Biochemist: How does an antibody grip a surface where exposed aromatic rings sit among charged side chains and backbone groups that need polar partners? That is the problem on this bacterial molybdopterin synthase sulfur carrier subunit.

The target sequence: MNINVLYFASLADEANCQQEQVTLAPDTSLAQLYEQLRDKHHFSRPQADLRVAVNDYFAKWDDPINDGDSVVFITPVAGG

The starting Fv: VH: QVQLQQSDAELVKPGASVKISCKASGYTLIGRHMHWAKQKPEQGLEWIGYINLKDGSTKYNEKFKGKATLTADKSSSTAYMQLNSLTSEDSAVYFCKRGLFSHWGQGTTLTVSS VL: DIQMTQSPASLSVSVGETVTITCRASENVDFNLAWYQQKQGKSPQLLVYASDFLADGVPSRFSGSGSGTQYSLKINSLQSEDFGSYYCQHVTKHGSTFGGGTRLEIK

Here is the predicted structure of the unmutated complex.
């Protein structure tokens, strides 16, 4: 399945992009997706620091991903 | 910084229609849904619906189907809400709200005079 | 079609007190619950999103909690600027609803 991932703040800096298309195996969870991208981009933040949103709704990390989904990883804003 | 600027207050006659605008500036890619809410004086907030600014799809509160029509112009980063067949019950402040972090417009006061 | 029951409808409290406001959803909303503060004549402002994440610039005396169908906003050591109206909102793929609101007044 193919999805679009959006990055903000430090994740965008570490990924050196604001978005990317990702091809996933069937049944990949949001948690597995983040770990794959963390390994790929060397993200410093663990999953526990984040919230995840799918198609503008906050999701659980064990929620399924569907073809064509937009996935956003959200860090708490430390100020300003 | 994201700002949502709504159109000016409206004074209209019963039976007319009005179109309220909400323009985003300083905008980034966070959140594709523009929500609209109604608030009568000294009353609570009531959800009207949203429009997906990327594909134009809409979701409405059943109470507002036929009353409100949501549209958007992606090239100008502007969302619109048209209210039809106005009555005194439509007199309220109307807000737009966008994104996962709920940026709000300043509100548009609609007064339907008899 | 998800109903939100917010309580209490109003409170009269003194500066320095601790306040808890609750919202109960008729169905599970899975963290898709936000809390807003509204001053008279102003737009609502986000306090809490995703049930318990504090919005940027919001003082740490505010906190959100809850899961499933039960959610709370807590205000520790109330300040004079905290008086006003408070609303919860759920947003899911099925739509949205606001709670009925809580008016927080100085005693």
């Amino acid at each position: 399945m193919n999805i679009n991932v959006l990055y903000f703040a430090s994740l965008a800096d570490e990924a050196n992009c604001q978005q990317e298309q990702v091809t996933l195996a069937p049944d990949t969870s949001l948690a597995q997706l983040y770990e794959q991208l963390r390994d790929k981009h060397h993200f410093s933040r663990p999953q526990a620091d984040l919230r995840v949103a799918v198609n503008d709704y906050f999701a659980k990390w064990d929620d399924p991903i569907n073809d064509g989904d937009s996935v956003v990883f959200i860090t708490p804003v430390a100020g300003g | 910084q994201v700002q949502l600027q709504q159109s000016d207050a409206e004074l209209v006659k019963p039976g007319a229609s009005v179109k309220i605008s909400c323009k985003a500036s300083g905008y980034t890619l966070i959140g594709r849904h523009m929500h609209w809410a109604k608030q009568k004086p000294e009353q609570g907030l009531e959800w009207i619906g949203y429009i997906n600014l990327k594909d134009g799809s809409t979701k409405y509160n059943e109470k507002f189907k036929g009353k409100a029509t949501l549209t958007a112009d992606k090239s100008s980063s502007t969302a619109y809400m048209q209210l039809n067949s106005l009555t005194s019950e439509d007199s309220a402040v109307y807000f737009c709200k966008r994104g996962l972090f709920s940026h709000w417009g300043q509100g548009t006061t609609l007064t339907v005079s008899s | 079609d998800i109903q939100m029951t917010q309580s209490p409808a109003s409170l009269s409290v003194s500066v320095g007190e601790t306040v808890t406001i609750t919202c109960r959803a008729s169905e599970n909303v899975d963290f898709n619950l936000a809390w807003y503060q509204q001053k008279q004549g102003k737009s609502p402002q986000l306090l809490v999103y995703a049930s318990d994440f504090l919005a940027d610039g919001v003082p740490s005396r505010f906190s959100g909690s809850g899961s499933g169908t039960q959610y709370s906003l807590k205000i520790n050591s109330l300040q004079s600027e905290d008086f006003g109206s408070y609303y919860c909102q759920h947003v899911t793929k099925h739509g949205s609803t606001f709670g009925g609101g809580t008016r927080l007044e100085i005693k």

Structural biologist: At the outset, the target's Y57 and F58 lie between loops of both antibody chains, flanked by its R51, D56 and K60. Numbering is sequential along each chain. Every structure, and every gain, loss or tie, is computed rather than measured.

Biochemist: The starting design is our reference. What does heavy-chain R32→A / light-chain N32→W do?

Structural biologist: It ranks worse. Alanine gives up arginine's hydrogen bonds to the target's D56 and S70. Tryptophan lies against target F58 and I74, but loses asparagine's bond to the F58 backbone, and the pose shifts. Either replacement could be responsible.

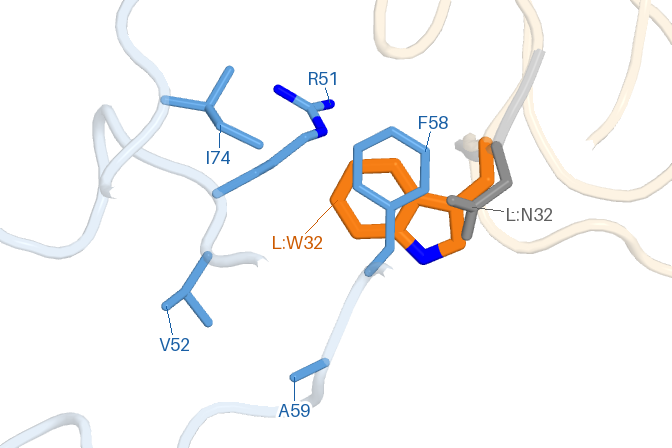
Light-chain N32→W near target F58 and I74, with the old binder overlaid on the new pose, the old side chain gray, the new orange and target residues blue. The close-ups each come from a single predicted structure, whose polar contacts are dashed; the text counts only contacts that most of the models share.

Biochemist: And light-chain F31→V / V91→I?

Structural biologist: Predicted binding is about the same. In CDR-L1, valine loses the ring's contact with target K60, while in CDR-L3 isoleucine rests more fully on target Y57. These may cancel, or neither may matter much.

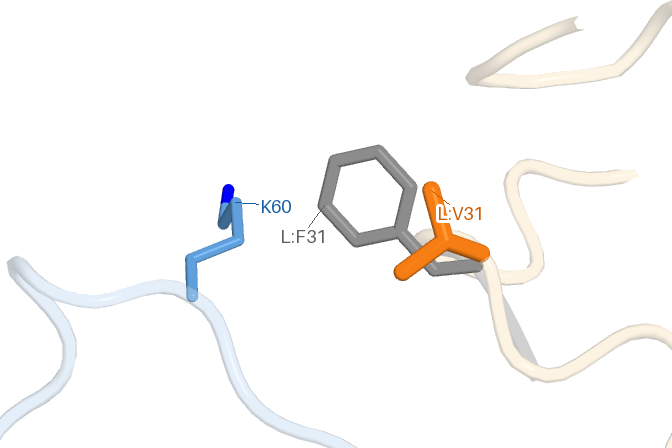
Light-chain F31→V beside target K60.

Biochemist: What about light-chain D30→T / T92→N?

Structural biologist: The ranking hardly moves. Threonine still touches target K60, though the salt bridge is gone, so that charge pair looks dispensable. Asparagine keeps the backbone hydrogen bond to target Y57, which needs no particular side chain.

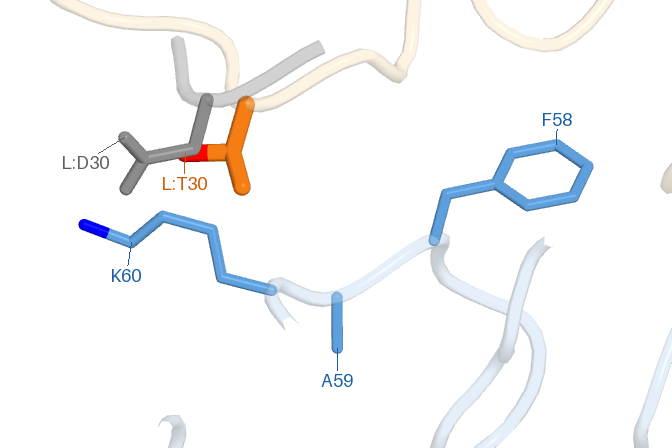
Light-chain D30→T with target F58, A59 and K60.

Biochemist: How does heavy-chain Y50→E / light-chain N32→S fare?

Structural biologist: It ranks better and becomes the reference. Glutamate in CDR-H2 preserves the hydrogen bond to target Y57, and its carboxylate is a good acceptor for a phenolic hydroxyl. Serine only grazes target F58. Meanwhile, heavy-chain K59 bonds to Y57 and heavy-chain R32 forms a salt bridge with target D56. Smaller residues may let the loops settle, though I can't divide the credit.

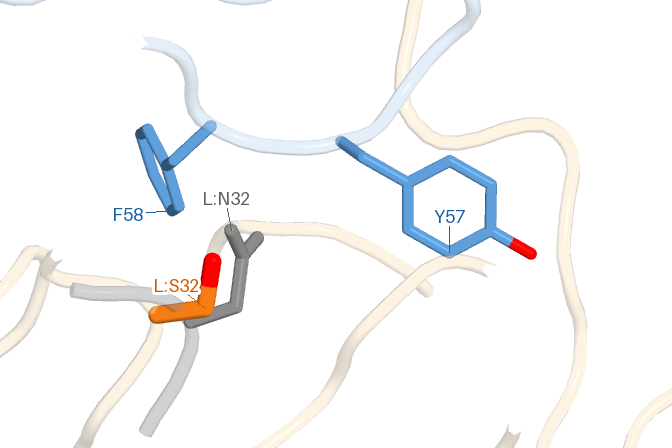
Light-chain N32→S beside target Y57 and F58.

Biochemist: What comes of heavy-chain T28→V / light-chain F53→W?

Structural biologist: The calculation has no real preference. Heavy-chain position 28 stays off the target. Tryptophan in CDR-L2 extends phenylalanine's coverage of target R51, T75 and P76 to D49, L50 and I74, but contacts elsewhere lapse, including the salt bridge to D56.

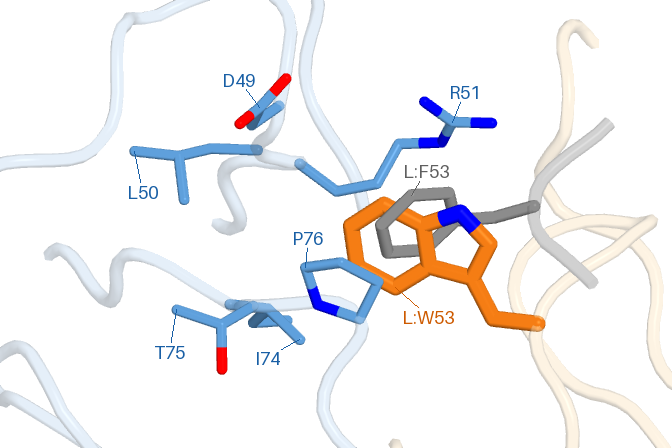
Light-chain F53→W among target D49, L50, R51, I74, T75 and P76.

Biochemist: And light-chain S32→V / A50→L?

Structural biologist: The modelled interaction gets weaker. Valine presses on target F58, and leucine meets R51 and F58 just as alanine does. However, the salt bridge from light-chain D52 to R51 disappears, as does the one to target D56. I infer that extra bulk around F58 displaces neighboring polar pairs.

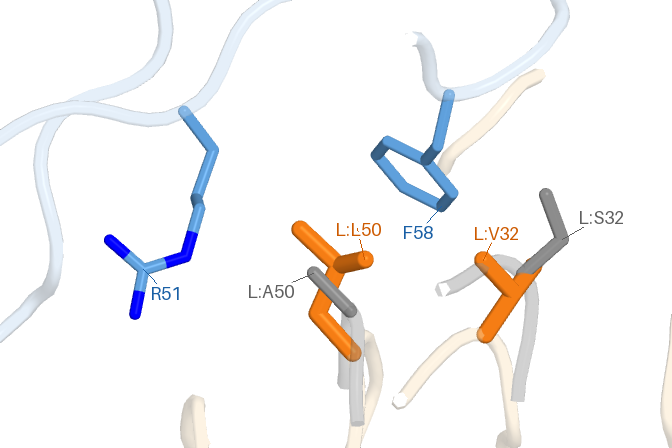
Light-chain A50→L / S32→V against target R51 and F58.

Biochemist: What happens with heavy-chain L100→M / light-chain A50→I?

Structural biologist: This variant is disfavored by the calculation. Methionine in CDR-H3 reaches past target D56 and F58 to A53 and V72, and isoleucine adds I74. Yet CDR-H1 loses contacts with target F8 and D56. Both variants that enlarge light-chain A50 rank worse, suggesting limited room there, although neither changes it alone.

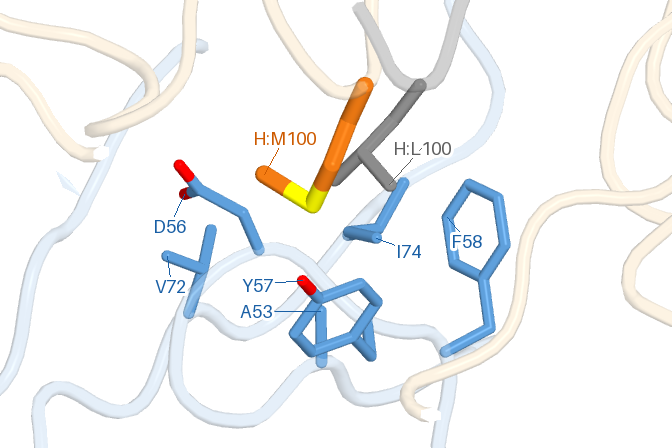
Heavy-chain L100→M with target A53, D56, F58 and V72.

Biochemist: How about heavy-chain T28→V / H103→Y?

Structural biologist: It ranks level with the reference. Neither position engages the target before or after, and heavy-chain I30 slips off target L6 at no apparent cost.

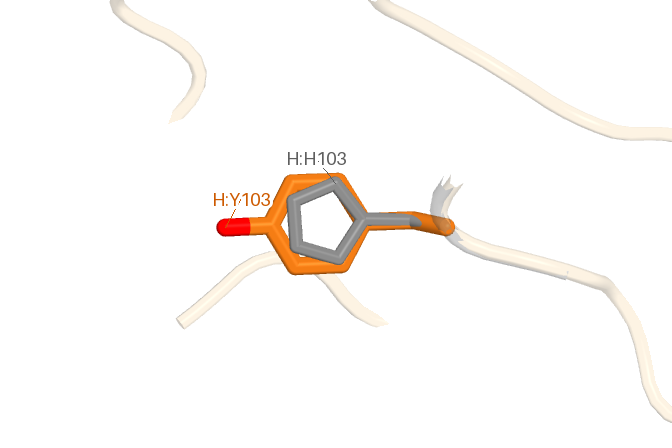
Heavy-chain H103→Y, with the old binder overlaid on the new pose and no target residue close enough to draw.

Biochemist: And heavy-chain T28→W / light-chain F31→I?

Structural biologist: Predicted binding is essentially unchanged. Even tryptophan finds no lasting partner from position 28. Isoleucine leaves target K60 and merely brushes R51, while CDR-H1 trades some bonds to target D56 for others.

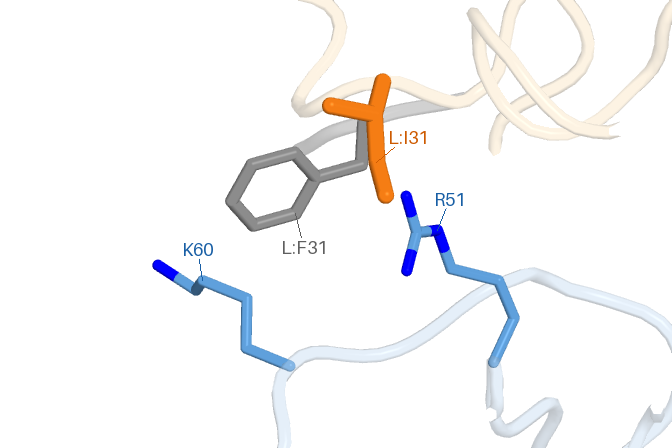
Light-chain F31→I with target R51 and K60.

Biochemist: What does heavy-chain R32→L / K59→V / light-chain F31→V give?

Structural biologist: It is predicted to bind better, so it is the new reference. Leucine replaces the salt bridge to target D56 with a backbone hydrogen bond and still lies against that residue. Heavy-chain V59 gives up lysine's bond to target Y57, and light-chain V31 turns from target K60 to F58. Light-chain D30 loses its salt bridge too. Charged pairs at an exposed edge compete with water, which may make them cheap to lose, but no replacement is isolated here.

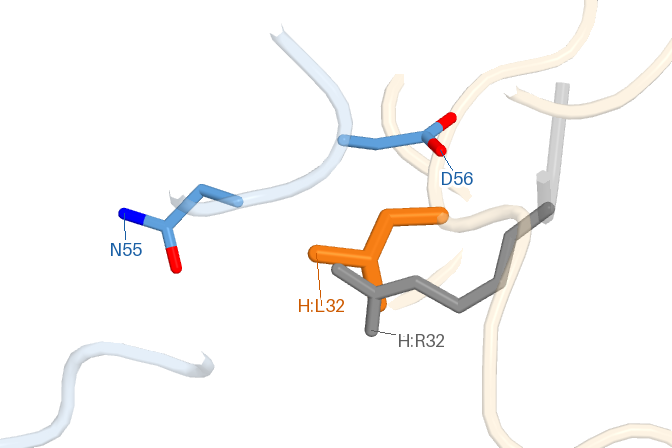
Heavy-chain R32→L beside target N55 and D56.

Biochemist: And heavy-chain F101→W / light-chain F53→I / A55→M?

Structural biologist: Predicted binding is weaker. Tryptophan keeps target F8 but exchanges I74 for V72. Isoleucine retains only target R51, abandoning L50, T75 and P76, and methionine loses alanine's faint touch on V77. Removing the flat ring from that patch is a plausible cause, though not a proven one.

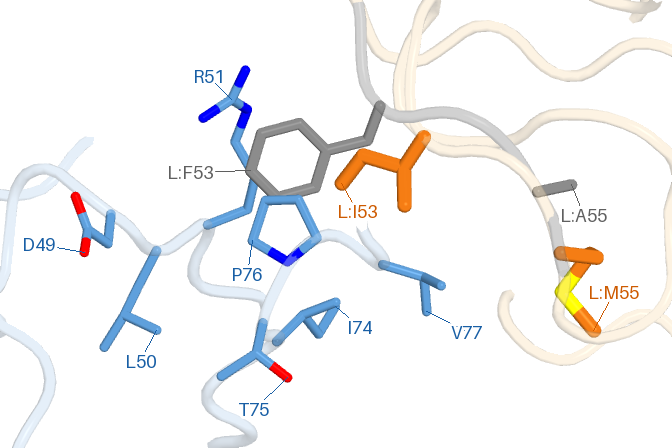
Light-chain F53→I / A55→M near target L50, R51, T75, P76 and V77.

Biochemist: What about heavy-chain F101→Y / light-chain D30→Y?

Structural biologist: The calculation favors it, and both replacements carry forward. Heavy-chain Y101 stays on target F8 while leaving I74. Light-chain Y30 covers target A59 as well as K60, where a ring can lie along lysine's aliphatic stem. The framework's light-chain Y49 also gains hydrogen bonds to the backbone of target T75 and V77, so part of the benefit may be indirect.

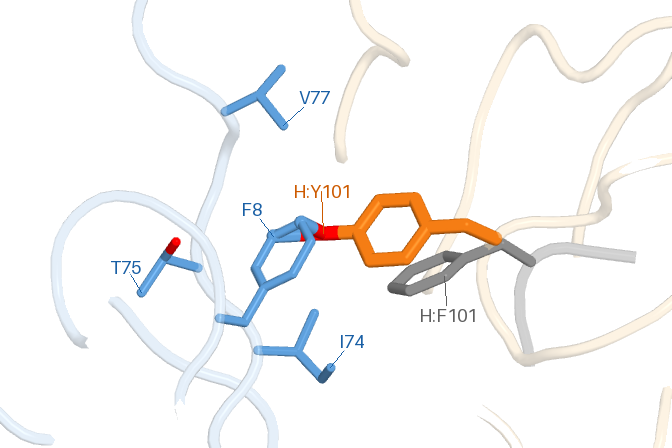
Heavy-chain F101→Y with target F8, I74, T75 and V77.

Biochemist: How does heavy-chain G31→S / L32→S compare?

Structural biologist: The modelled interaction gets stronger, making this the reference. S31 sits against target D56, which glycine scarcely reaches. S32 sheds leucine's packing on N55 and D56 but keeps the backbone hydrogen bond, and heavy-chain L100 gains target A53. Small polar residues plausibly suit this polar turn. Smallness is no guarantee, since the variant with alanine at 32 ranks worse, albeit alongside a light-chain tryptophan.

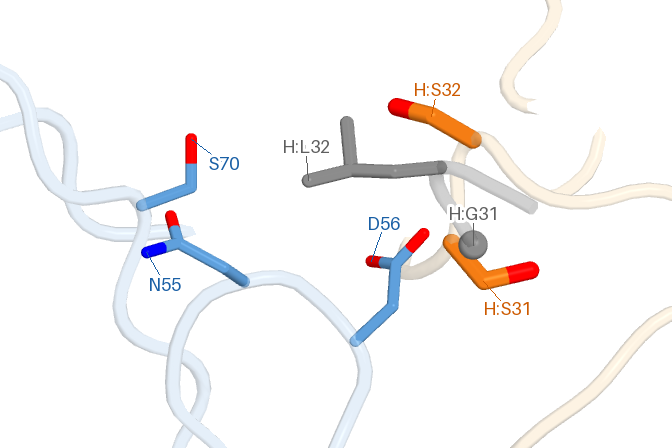
Heavy-chain L32→S / G31→S near target N55, D56 and S70.

Biochemist: And light-chain S32→W / D52→E / K93→I?

Structural biologist: It ranks far worse. In the reference, these positions respectively skim target F58, pair with R51 and rest on Y57. The variant yields no reliable pose, so its contacts can't explain the drop. I suspect crowding, since both variants with tryptophan at light-chain 32 fare poorly, but the other replacements may contribute.

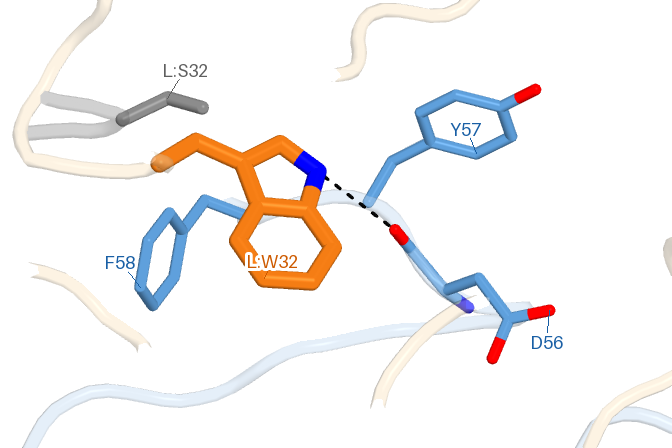
Light-chain S32→W with target D56, Y57 and F58.

Biochemist: What follows from heavy-chain H33→Y / light-chain D56→L?

Structural biologist: It is predicted to bind worse. Tyrosine keeps the packing and the backbone bond, but loses histidine's side-chain hydrogen bonds to target D56 and Y57. The compact imidazole, able to donate and accept, probably fits that junction better. Leucine, like the aspartate it replaces, has only glancing contact near target V77 and A78.

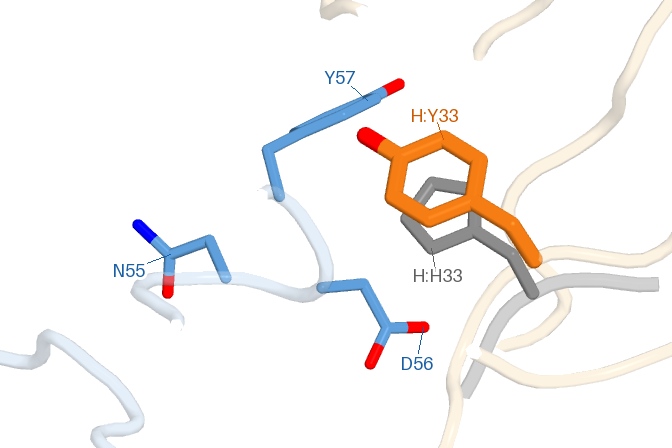
Heavy-chain H33→Y beside target N55, D56 and Y57.

Biochemist: And heavy-chain V59→K / light-chain V91→T?

Structural biologist: The two designs rank about equally. Lysine restores its hydrogen bond to target Y57, and threonine, shaped much like valine, keeps the contact with that ring. The added bond brings no evident benefit.

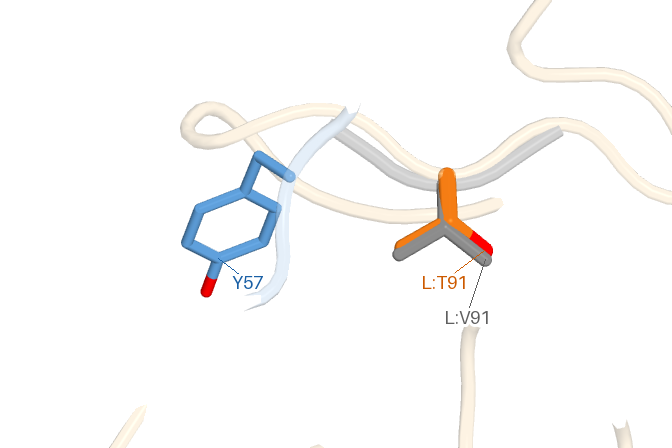
Light-chain V91→T against target Y57.

Biochemist: What about heavy-chain S57→A / V59→K?

Structural biologist: The modelled interaction stays much the same. Heavy-chain position 57 remains off the target. Lysine again bonds to target Y57, but heavy-chain H33 loses its own bond there, so one partner may simply substitute for another.

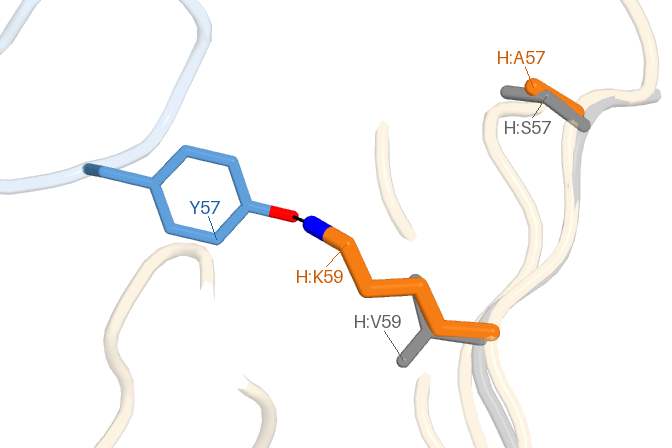
Heavy-chain V59→K / S57→A near target Y57.

Biochemist: Which design is best overall?

Structural biologist: The one carrying heavy-chain G31→S / R32→S / Y50→E / K59→V / F101→Y and light-chain D30→Y / F31→V / N32→S. It ranks far better than the start, with a confidently predicted interface, though whether it really binds is unknown.

Its sequence: VH: QVQLQQSDAELVKPGASVKISCKASGYTLISSHMHWAKQKPEQGLEWIGEINLKDGSTVYNEKFKGKATLTADKSSSTAYMQLNSLTSEDSAVYFCKRGLYSHWGQGTTLTVSS VL: DIQMTQSPASLSVSVGETVTITCRASENVYVSLAWYQQKQGKSPQLLVYASDFLADGVPSRFSGSGSGTQYSLKINSLQSEDFGSYYCQHVTKHGSTFGGGTRLEIK

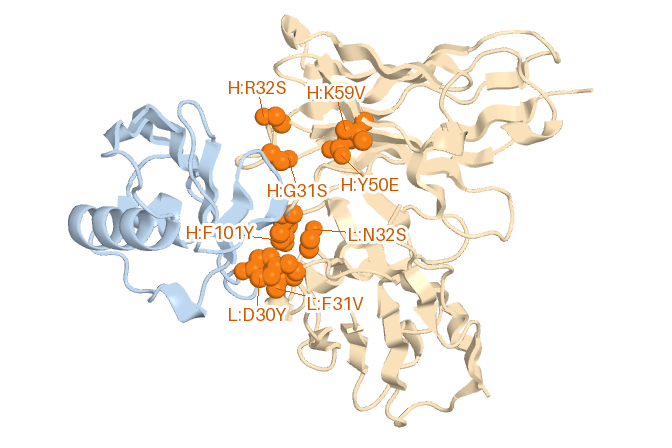
The final complex, with the target pale blue, the binder pale orange and side chains that differ from the start as orange spheres.

Biochemist: So what does this target want from a binder?

Structural biologist: The predictions favor compact polar partners around its D56 and Y57: serines at heavy-chain 31 and 32, histidine at 33 and glutamate at 50. Light-chain V91 and K93 flank the Y57 ring. Target F58 takes modest nonpolar residues, namely heavy-chain L100 and light-chain V31 and A50, with a small serine at light-chain 32.

Aromatic rings are favored farther out: heavy-chain Y101 on target F8, light-chain Y30 on A59 and K60, and light-chain F53 across L50, R51 and I74 to P76. Light-chain Y49 bonds to the nearby target backbone, and light-chain D52 pairs with target R51, whereas salt bridges to target D56 and K60 appear optional.

Since the replacements come in groups, these preferences are inferences. They argue against bulk at light-chain 32 and 50, tyrosine at heavy-chain 33 and removing the ring at light-chain 53. They also suggest little to gain at heavy-chain 28, 57 or 103, or from a new contact that displaces an existing one.